Redesigning a minibinder against a Streptomyces DksA C4-type domain protein

A phenylalanine on a loop marked this site on the target, a DksA C4-type domain-containing protein from Streptomyces. Near it lay a hydrophobic strand surface, bordered by arginines, a polar loop and an acidic helix. The binder was a helical protein of 92 residues. All structures and binding outcomes here came from computation, and none was measured.

Target sequence: MRHPEREEQLHRDLLALAPDYQLDSVTTRFGGLRIHLADRFDEAGEYDGGFMDDATALADAAETASEHTCELCGAPGRPRFRGDQHHTRITTVCETCRTYPSDLAASLPVTQRGA

Starting binder sequence: SSYSADEVLRLLEELYDRLSREVPDFESLKAFLYRHRDIFGEYAGDLAIAFELAFRRGDPESRREFREFLRDNPEEREELERALRRILRRLR

Folding the sequences together gives this model.
Amino acid sequence: MRHPEREEQLHRDLLALAPDYQLDSVTTRFGGLRIHLADRFDEAGEYDGGFMDDATALADAAETASEHTCELCGAPGRPRFRGDQHHTRITTVCETCRTYPSDLAASLPVTQRGA
Amino acid sequence: SSYSADEVLRLLEELYDRLSREVPDFESLKAFLYRHRDIFGEYAGDLAIAFELAFRRGDPESRREFREFLRDNPEEREELERALRRILRRLR
């Protein structure tokens, strides 16, 4: 899983808003988190705009933070090209994690990130 | 040949040029993307990163590396193309 610290922080923040919150999806694109909130309705069946506004702000902050947080260690980082000449990827990594050698095992972290 | 990658890069640059006129610097451009989710939707972050990597420095090597990324990552390329075409239509 990429950005586990940012995803866990978002989960905690959303629980504080509503213990039964729901997400449509959490994915990674271009080395950053992409978060899609499920619509929320109150007991009367009315759209819960207050929750959605607050939750959207939290999701946007998590997405923005993921753009400068190393996906491997959580230190400050930035999006970078990684991989070899045959398999270019974008990952958000700190300077230390950037220097790890890319090889076939390291360039295939999809199996380590999970589906 | 990377026609699809070249086309996506062209669309991305068109959007970058249009939006850059609206803001004074790159950090303001990123803030603009998130502030206008009515236009950019779920793609605000994708665009922020793509602009940074392809165009922020303004050099040919950044563009070449991003083209290689698009060649190597068809899912992200296709997602970005869909976003760019939708957004550019809404802005015309």

The binder's third and fourth helices initially covered the target's F30, P79, F81 and I90. Each candidate was made from, and compared with, the best design so far, called the template. Changes always refer to binder residues.

The first candidate, E65Q/F69R, altered helix 4, where E65 lay against the target's F81 and F69 against its F30, F81, T88, R89 and I90. The predicted effect was strongly negative. No reliable pose emerged. Putting a charge on a largely hydrophobic surface beside the target's R89 was a plausible cause, although the changes were not separated.

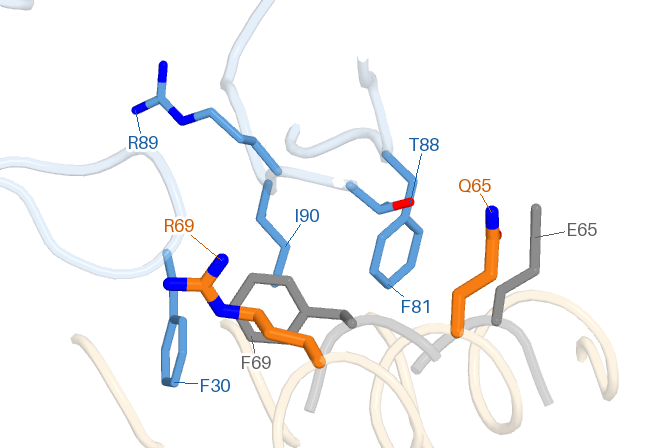
F69R and E65Q near the target's F30, F81 and I90, with old side chains gray, new ones orange and target residues blue. Here and below, any dashes link polar atoms that lie close in one sampled model; a bond that most other predictions lack is treated as absent in the text.

I49N replaced a helix 3 isoleucine that touched the target's F30, E67 and P79. Predicted affinity was essentially unchanged, and the template stayed. The asparagine still met P79 and hydrogen-bonded to E67 and the F30 backbone, so polar bonds may have repaid the lost hydrophobic packing.

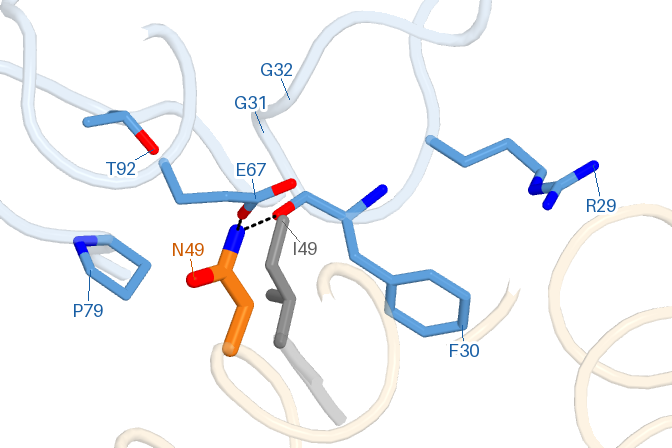
I49N among the target's F30, E67 and P79.

L53D/D72A changed a helix 3 leucine resting on the target's P79, F81 and I90, and a helix 4 aspartate that touched its H87 and hydrogen-bonded to its T88. The pair was predicted to impair binding severely. The binder could not be placed with confidence. Burying a carboxylate, losing the hydrogen bonds, or both could have been responsible.

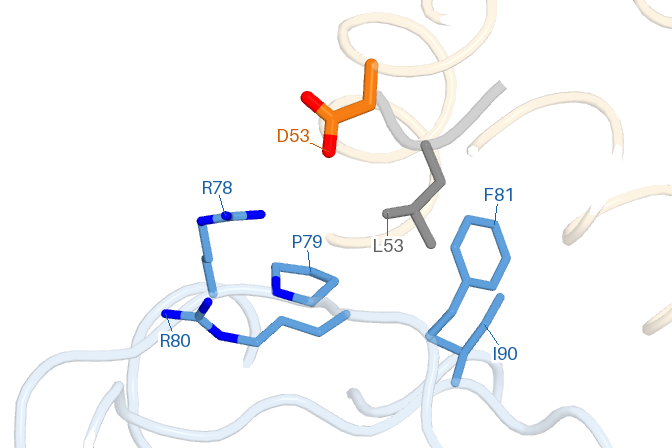
L53D laid onto the earlier design's pose, by the target's P79, F81 and I90.

In A48I/R71Q, the helix 3 alanine had only grazed the target's E67, while the helix 4 arginine had bonded to its Q85 backbone. The modelled interface was about as good as before, and neither change was kept. I48 remained marginal and Q71 found no lasting partner, suggesting that the bond to Q85 was dispensable.

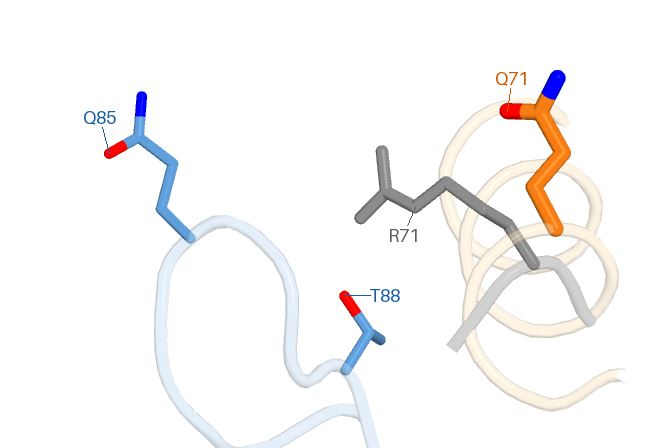
R71Q beside the target's Q85 and T88.

E42P changed a loop glutamate that lay against the target's H36 and made a backbone hydrogen bond to its R29. Predicted affinity increased, and this became the template. Proline kept the H36 contact without the hydrogen bond. The contacts did not explain the gain, but proline restricts the backbone and may have steadied the loop before helix 3.

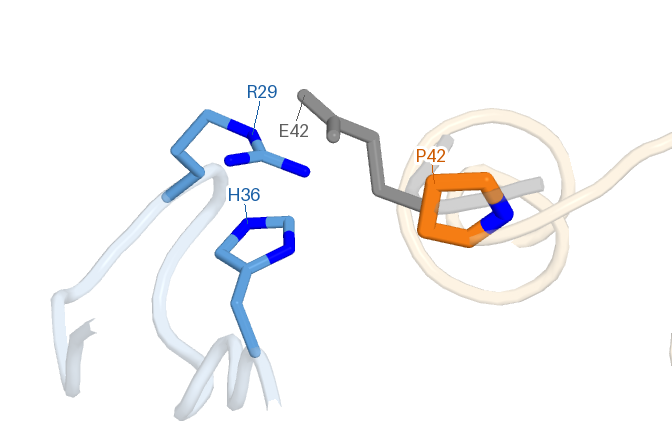
E42P with the target's R29 and H36.

Next came L53V/S62Q. In the new template, L53 covered the target's F81 and I90, and S62 of helix 4 just reached F81. The modelled interface deteriorated. Valine touched P79, F81 and I90, and Q62 stayed peripheral, but the binder's F66 lost the target's F30. A shorter side chain at 53 may have shifted the neighboring packing.

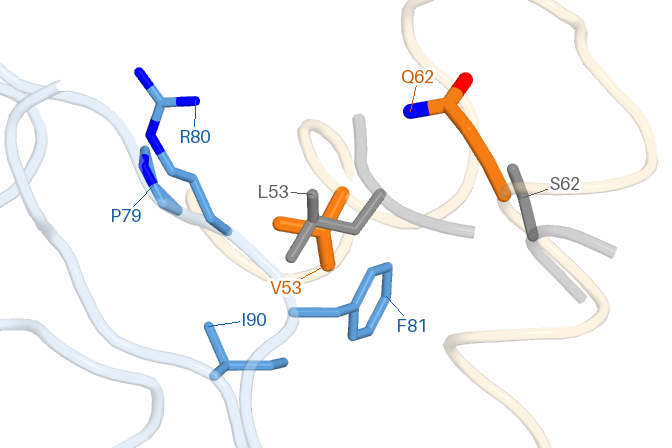
L53V and S62Q near the target's P79, F81 and I90.

L53I/F69Y changed the same leucine along with F69, which now lay on the target's F30, T88, R89 and I90. Predicted affinity decreased sharply. Tyrosine held those contacts and added F81, whereas isoleucine retained only F81. Branching close to the backbone may have fitted poorly at 53, though a cost from the tyrosine could not be excluded.

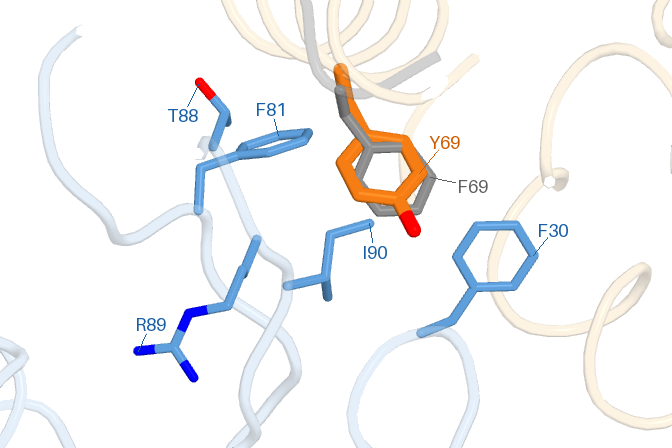
F69Y against the target's F30, F81, T88, R89 and I90.

D46G removed a helix 3 side chain that formed salt bridges with the target's R29 and R34 and touched its F30. The predicted effect was neutral, leaving the template in place. Glycine scarcely reached the target, but the binder's E75 picked up R29. That may have compensated, and exposed salt bridges often contribute little because water competes for the charges.

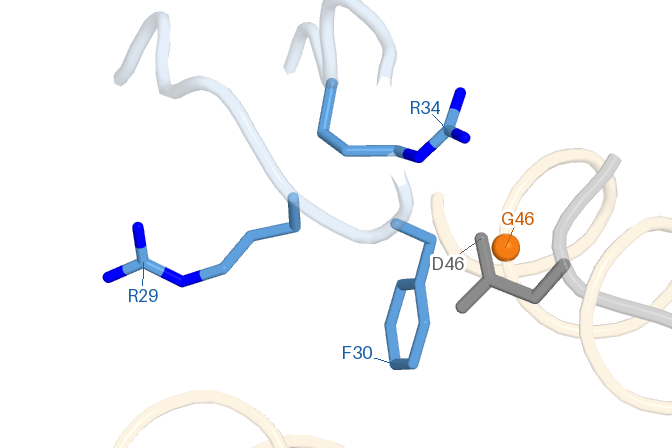
D46G beside the target's R29, F30 and R34.

R37W/A50K replaced a loop arginine paired with the target's D60 and a helix 3 alanine at the edge of its F30. Together they were predicted to impair binding greatly. The binder took a different pose, with neither new residue in steady contact. Tryptophan could not supply the salt bridge, and lysine may have been too large for alanine's space.

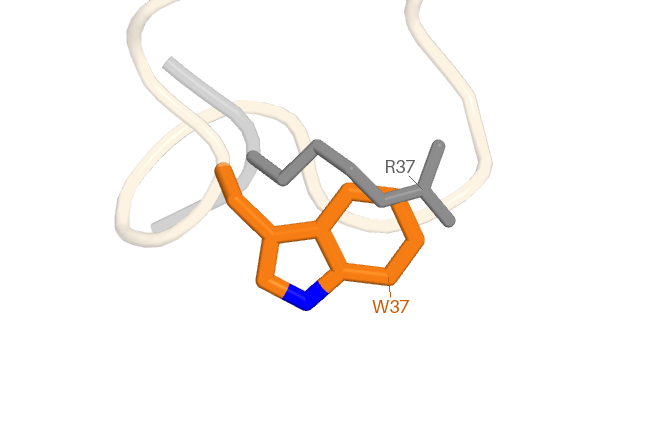
R37W, with the old binder laid onto the new pose and no target residue close enough to draw.

D46N/F66R revisited the aspartate between the target's R29 and R34 and changed a helix 4 phenylalanine seated on its F30, F81 and I90. The modelled interface deteriorated badly. The binder docked differently, and neither replacement held on to the target. Since position 46 had tolerated glycine, a charge replacing the aromatic ring at 66 was the likelier cause.

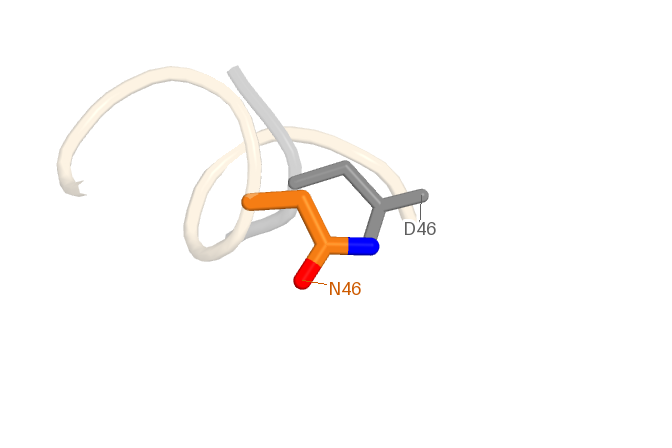
D46N, with the old binder laid onto the new pose and no target residue within drawing range.

In I49E/N73L, the isoleucine had contacted the target's F30, E67 and P79, and the loop asparagine had bonded to its T88 backbone. The predicted effect was heavily negative. In a changed pose, E49 met R29 and the F30 backbone, while L73 lay on F30 and P79. Unlike the neutral asparagine tried at 49, glutamate may have been repelled by E67. Leucine could also have encouraged the rearrangement.

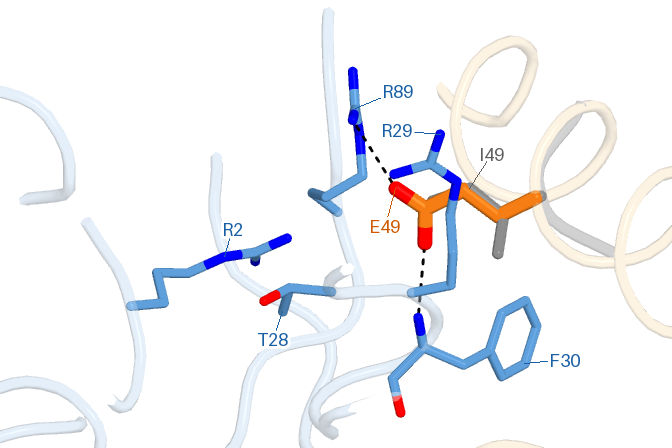
I49E near the target's T28, R29 and F30, with the old binder laid onto the new pose.

R37K/L53E changed the arginine bridging to the target's D60 and the leucine on its F81 and I90. A large decrease in predicted affinity followed. Lysine preserved the salt bridge, while glutamate touched P79 and F81 but missed I90. This pointed to a cost of placing charge on the hydrophobic patch, without proving lysine harmless.

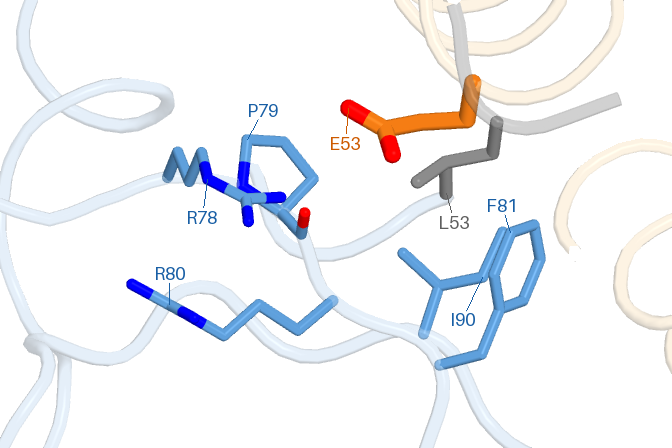
L53E by the target's P79, F81 and I90.

E68R/F69Y combined a change to a helix 4 glutamate, which only skimmed the target's T88, with tyrosine at the ring covering its F30, T88, R89 and I90. Predicted affinity held level, and the pair was not adopted. R68 reached Q85, and Y69 kept the phenylalanine's contacts. Tyrosine seemed tolerable here, casting more suspicion on the earlier L53I.

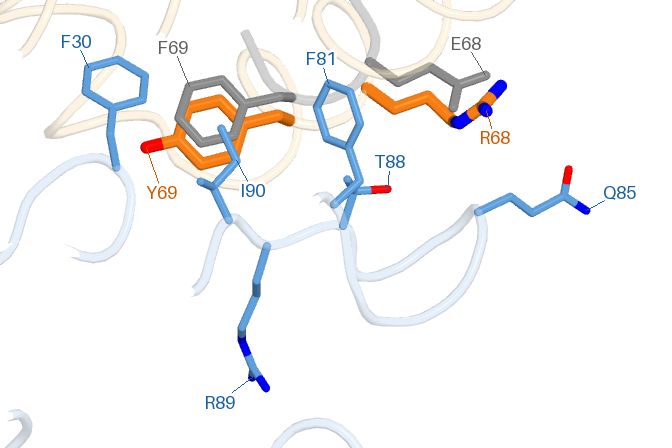
F69Y and E68R with the target's F30, Q85, T88, R89 and I90.

L53W alone enlarged the residue lying on the target's F81 and I90. It was predicted to impair binding substantially. Tryptophan touched F81 but not I90. Hydrophobicity was apparently not enough, and a need for leucine's particular size and shape would fit every replacement tried here.

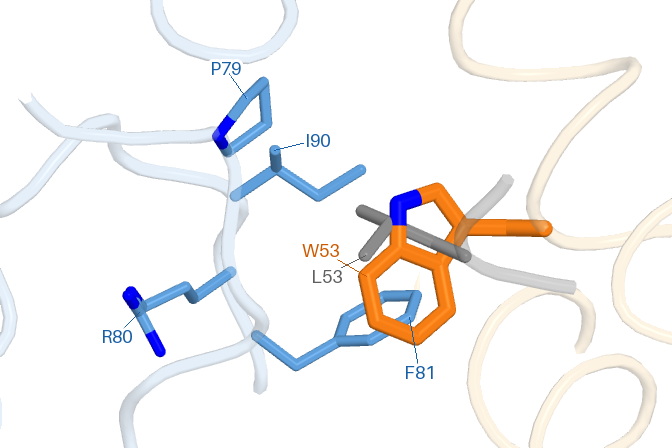
L53W against the target's P79, F81 and I90.

E65W/E68R replaced two helix 4 glutamates, the first against the target's F81 and the second barely reaching its T88. The modelled interface improved, and both changes entered the template. W65 lay on F81 and T88, and R68 on Q85 and T88. The larger side chains probably extended the covered surface toward the polar loop. Neither was tried alone, so the credit stayed with the pair.

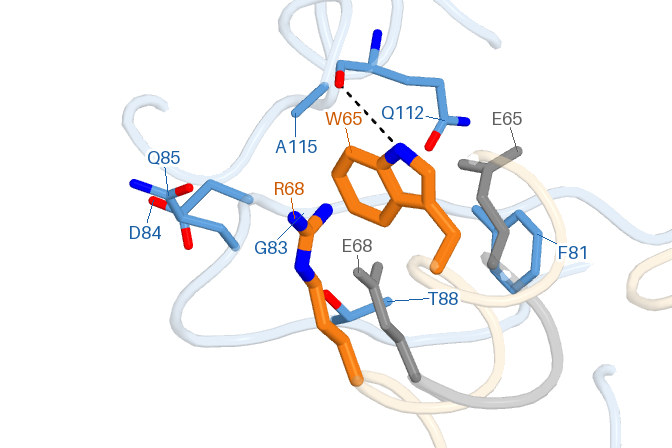
E65W and E68R near the target's F81, D84, Q85 and T88.

R68N/F69Y changed that new arginine, resting on the target's Q85 and T88, and the phenylalanine on its F30, R89 and I90. The predicted effect was negative. The shorter asparagine hardly reached either partner, while tyrosine kept the ring's contacts and added T88. Lost reach at 68 was a plausible reason, though the binder's E76 also lost its bond to the target's F30 backbone.

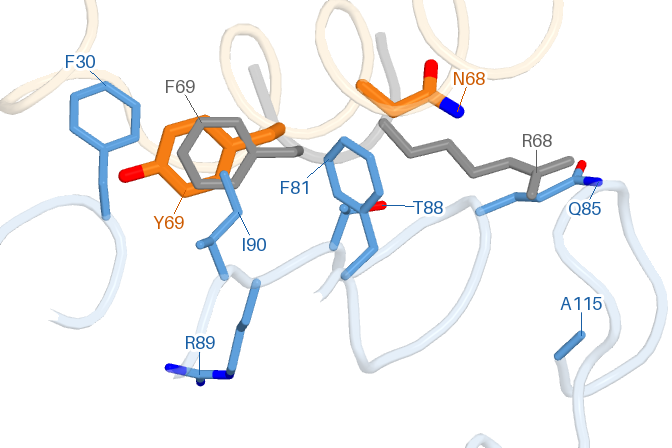
F69Y and R68N with the target's F30, Q85, T88 and I90.

Y34I/R68S altered a helix 2 tyrosine, by then only brushing the target's E67, and again the arginine on its Q85 and T88. Predicted affinity decreased steeply. The pose shifted, and neither new residue made stable contact. Those few lost contacts hardly explained so large a drop, and the binder's own helix packing may have suffered.

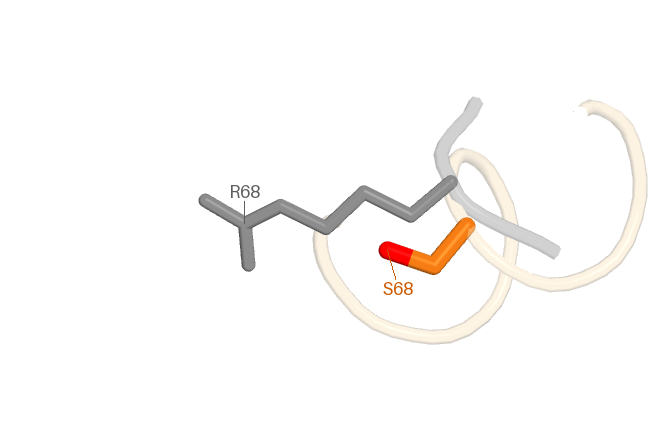
R68S, with the old binder laid onto the new pose and no target residue near enough to show.

Y34R/N73A changed the same tyrosine near the target's E67 and the loop asparagine bonded to its T88 backbone. The pair was predicted to improve binding and became the template. The binder's R34 only grazed the target's T64, and A73 only grazed its R89. Elsewhere, the binder's D46 gained packing with R29, L53 with P79, and D72 a bond to the H87 backbone. Attraction to the acidic helix or a slight reseating might have helped, but the changes were not separated.

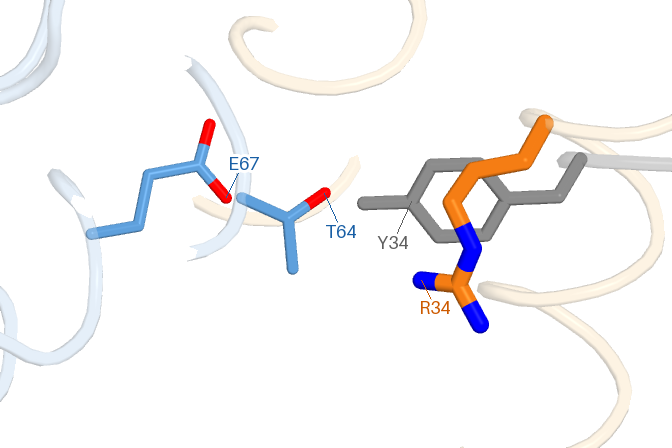
Y34R beside the target's T64 and E67.

That candidate was the best overall, carrying Y34R/E42P/E65W/E68R/N73A. Its interface was confidently modelled, and its predicted binding was far better than that of the starting design.

Final binder sequence: SSYSADEVLRLLEELYDRLSREVPDFESLKAFLRRHRDIFGPYAGDLAIAFELAFRRGDPESRRWFRRFLRDAPEEREELERALRRILRRLR

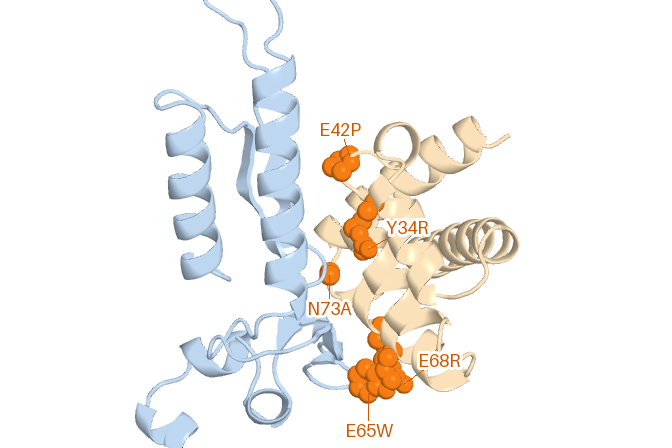
The final complex, with the target pale blue, the binder pale orange and side chains that differ from the start as orange spheres.

The predictions favored a closely fitted hydrophobic center over the target's F30, P79, F81 and I90, built from leucine at binder position 53 and aromatic rings at 66 and 69. Position 49 accepted isoleucine or a hydrogen-bonding asparagine. At the edges, they favored proline at 42 against the target's H36, tryptophan at 65 with arginine at 68 across its F81, Q85 and T88, and arginine at 34 together with alanine at 73. The binder's R37 on the target's D60 and D72 on its H87 and T88 persisted, though neither was tested alone. The polar contacts from binder positions 46 and 71 appeared optional.

The predictions disfavored tryptophan at 53, as well as every candidate with another replacement there, a charge at 49, 66 or 69, or a short side chain in place of R68. Most of that evidence came from paired changes, so it supported preserving the center and extending its rim more firmly than it ruled out any one residue.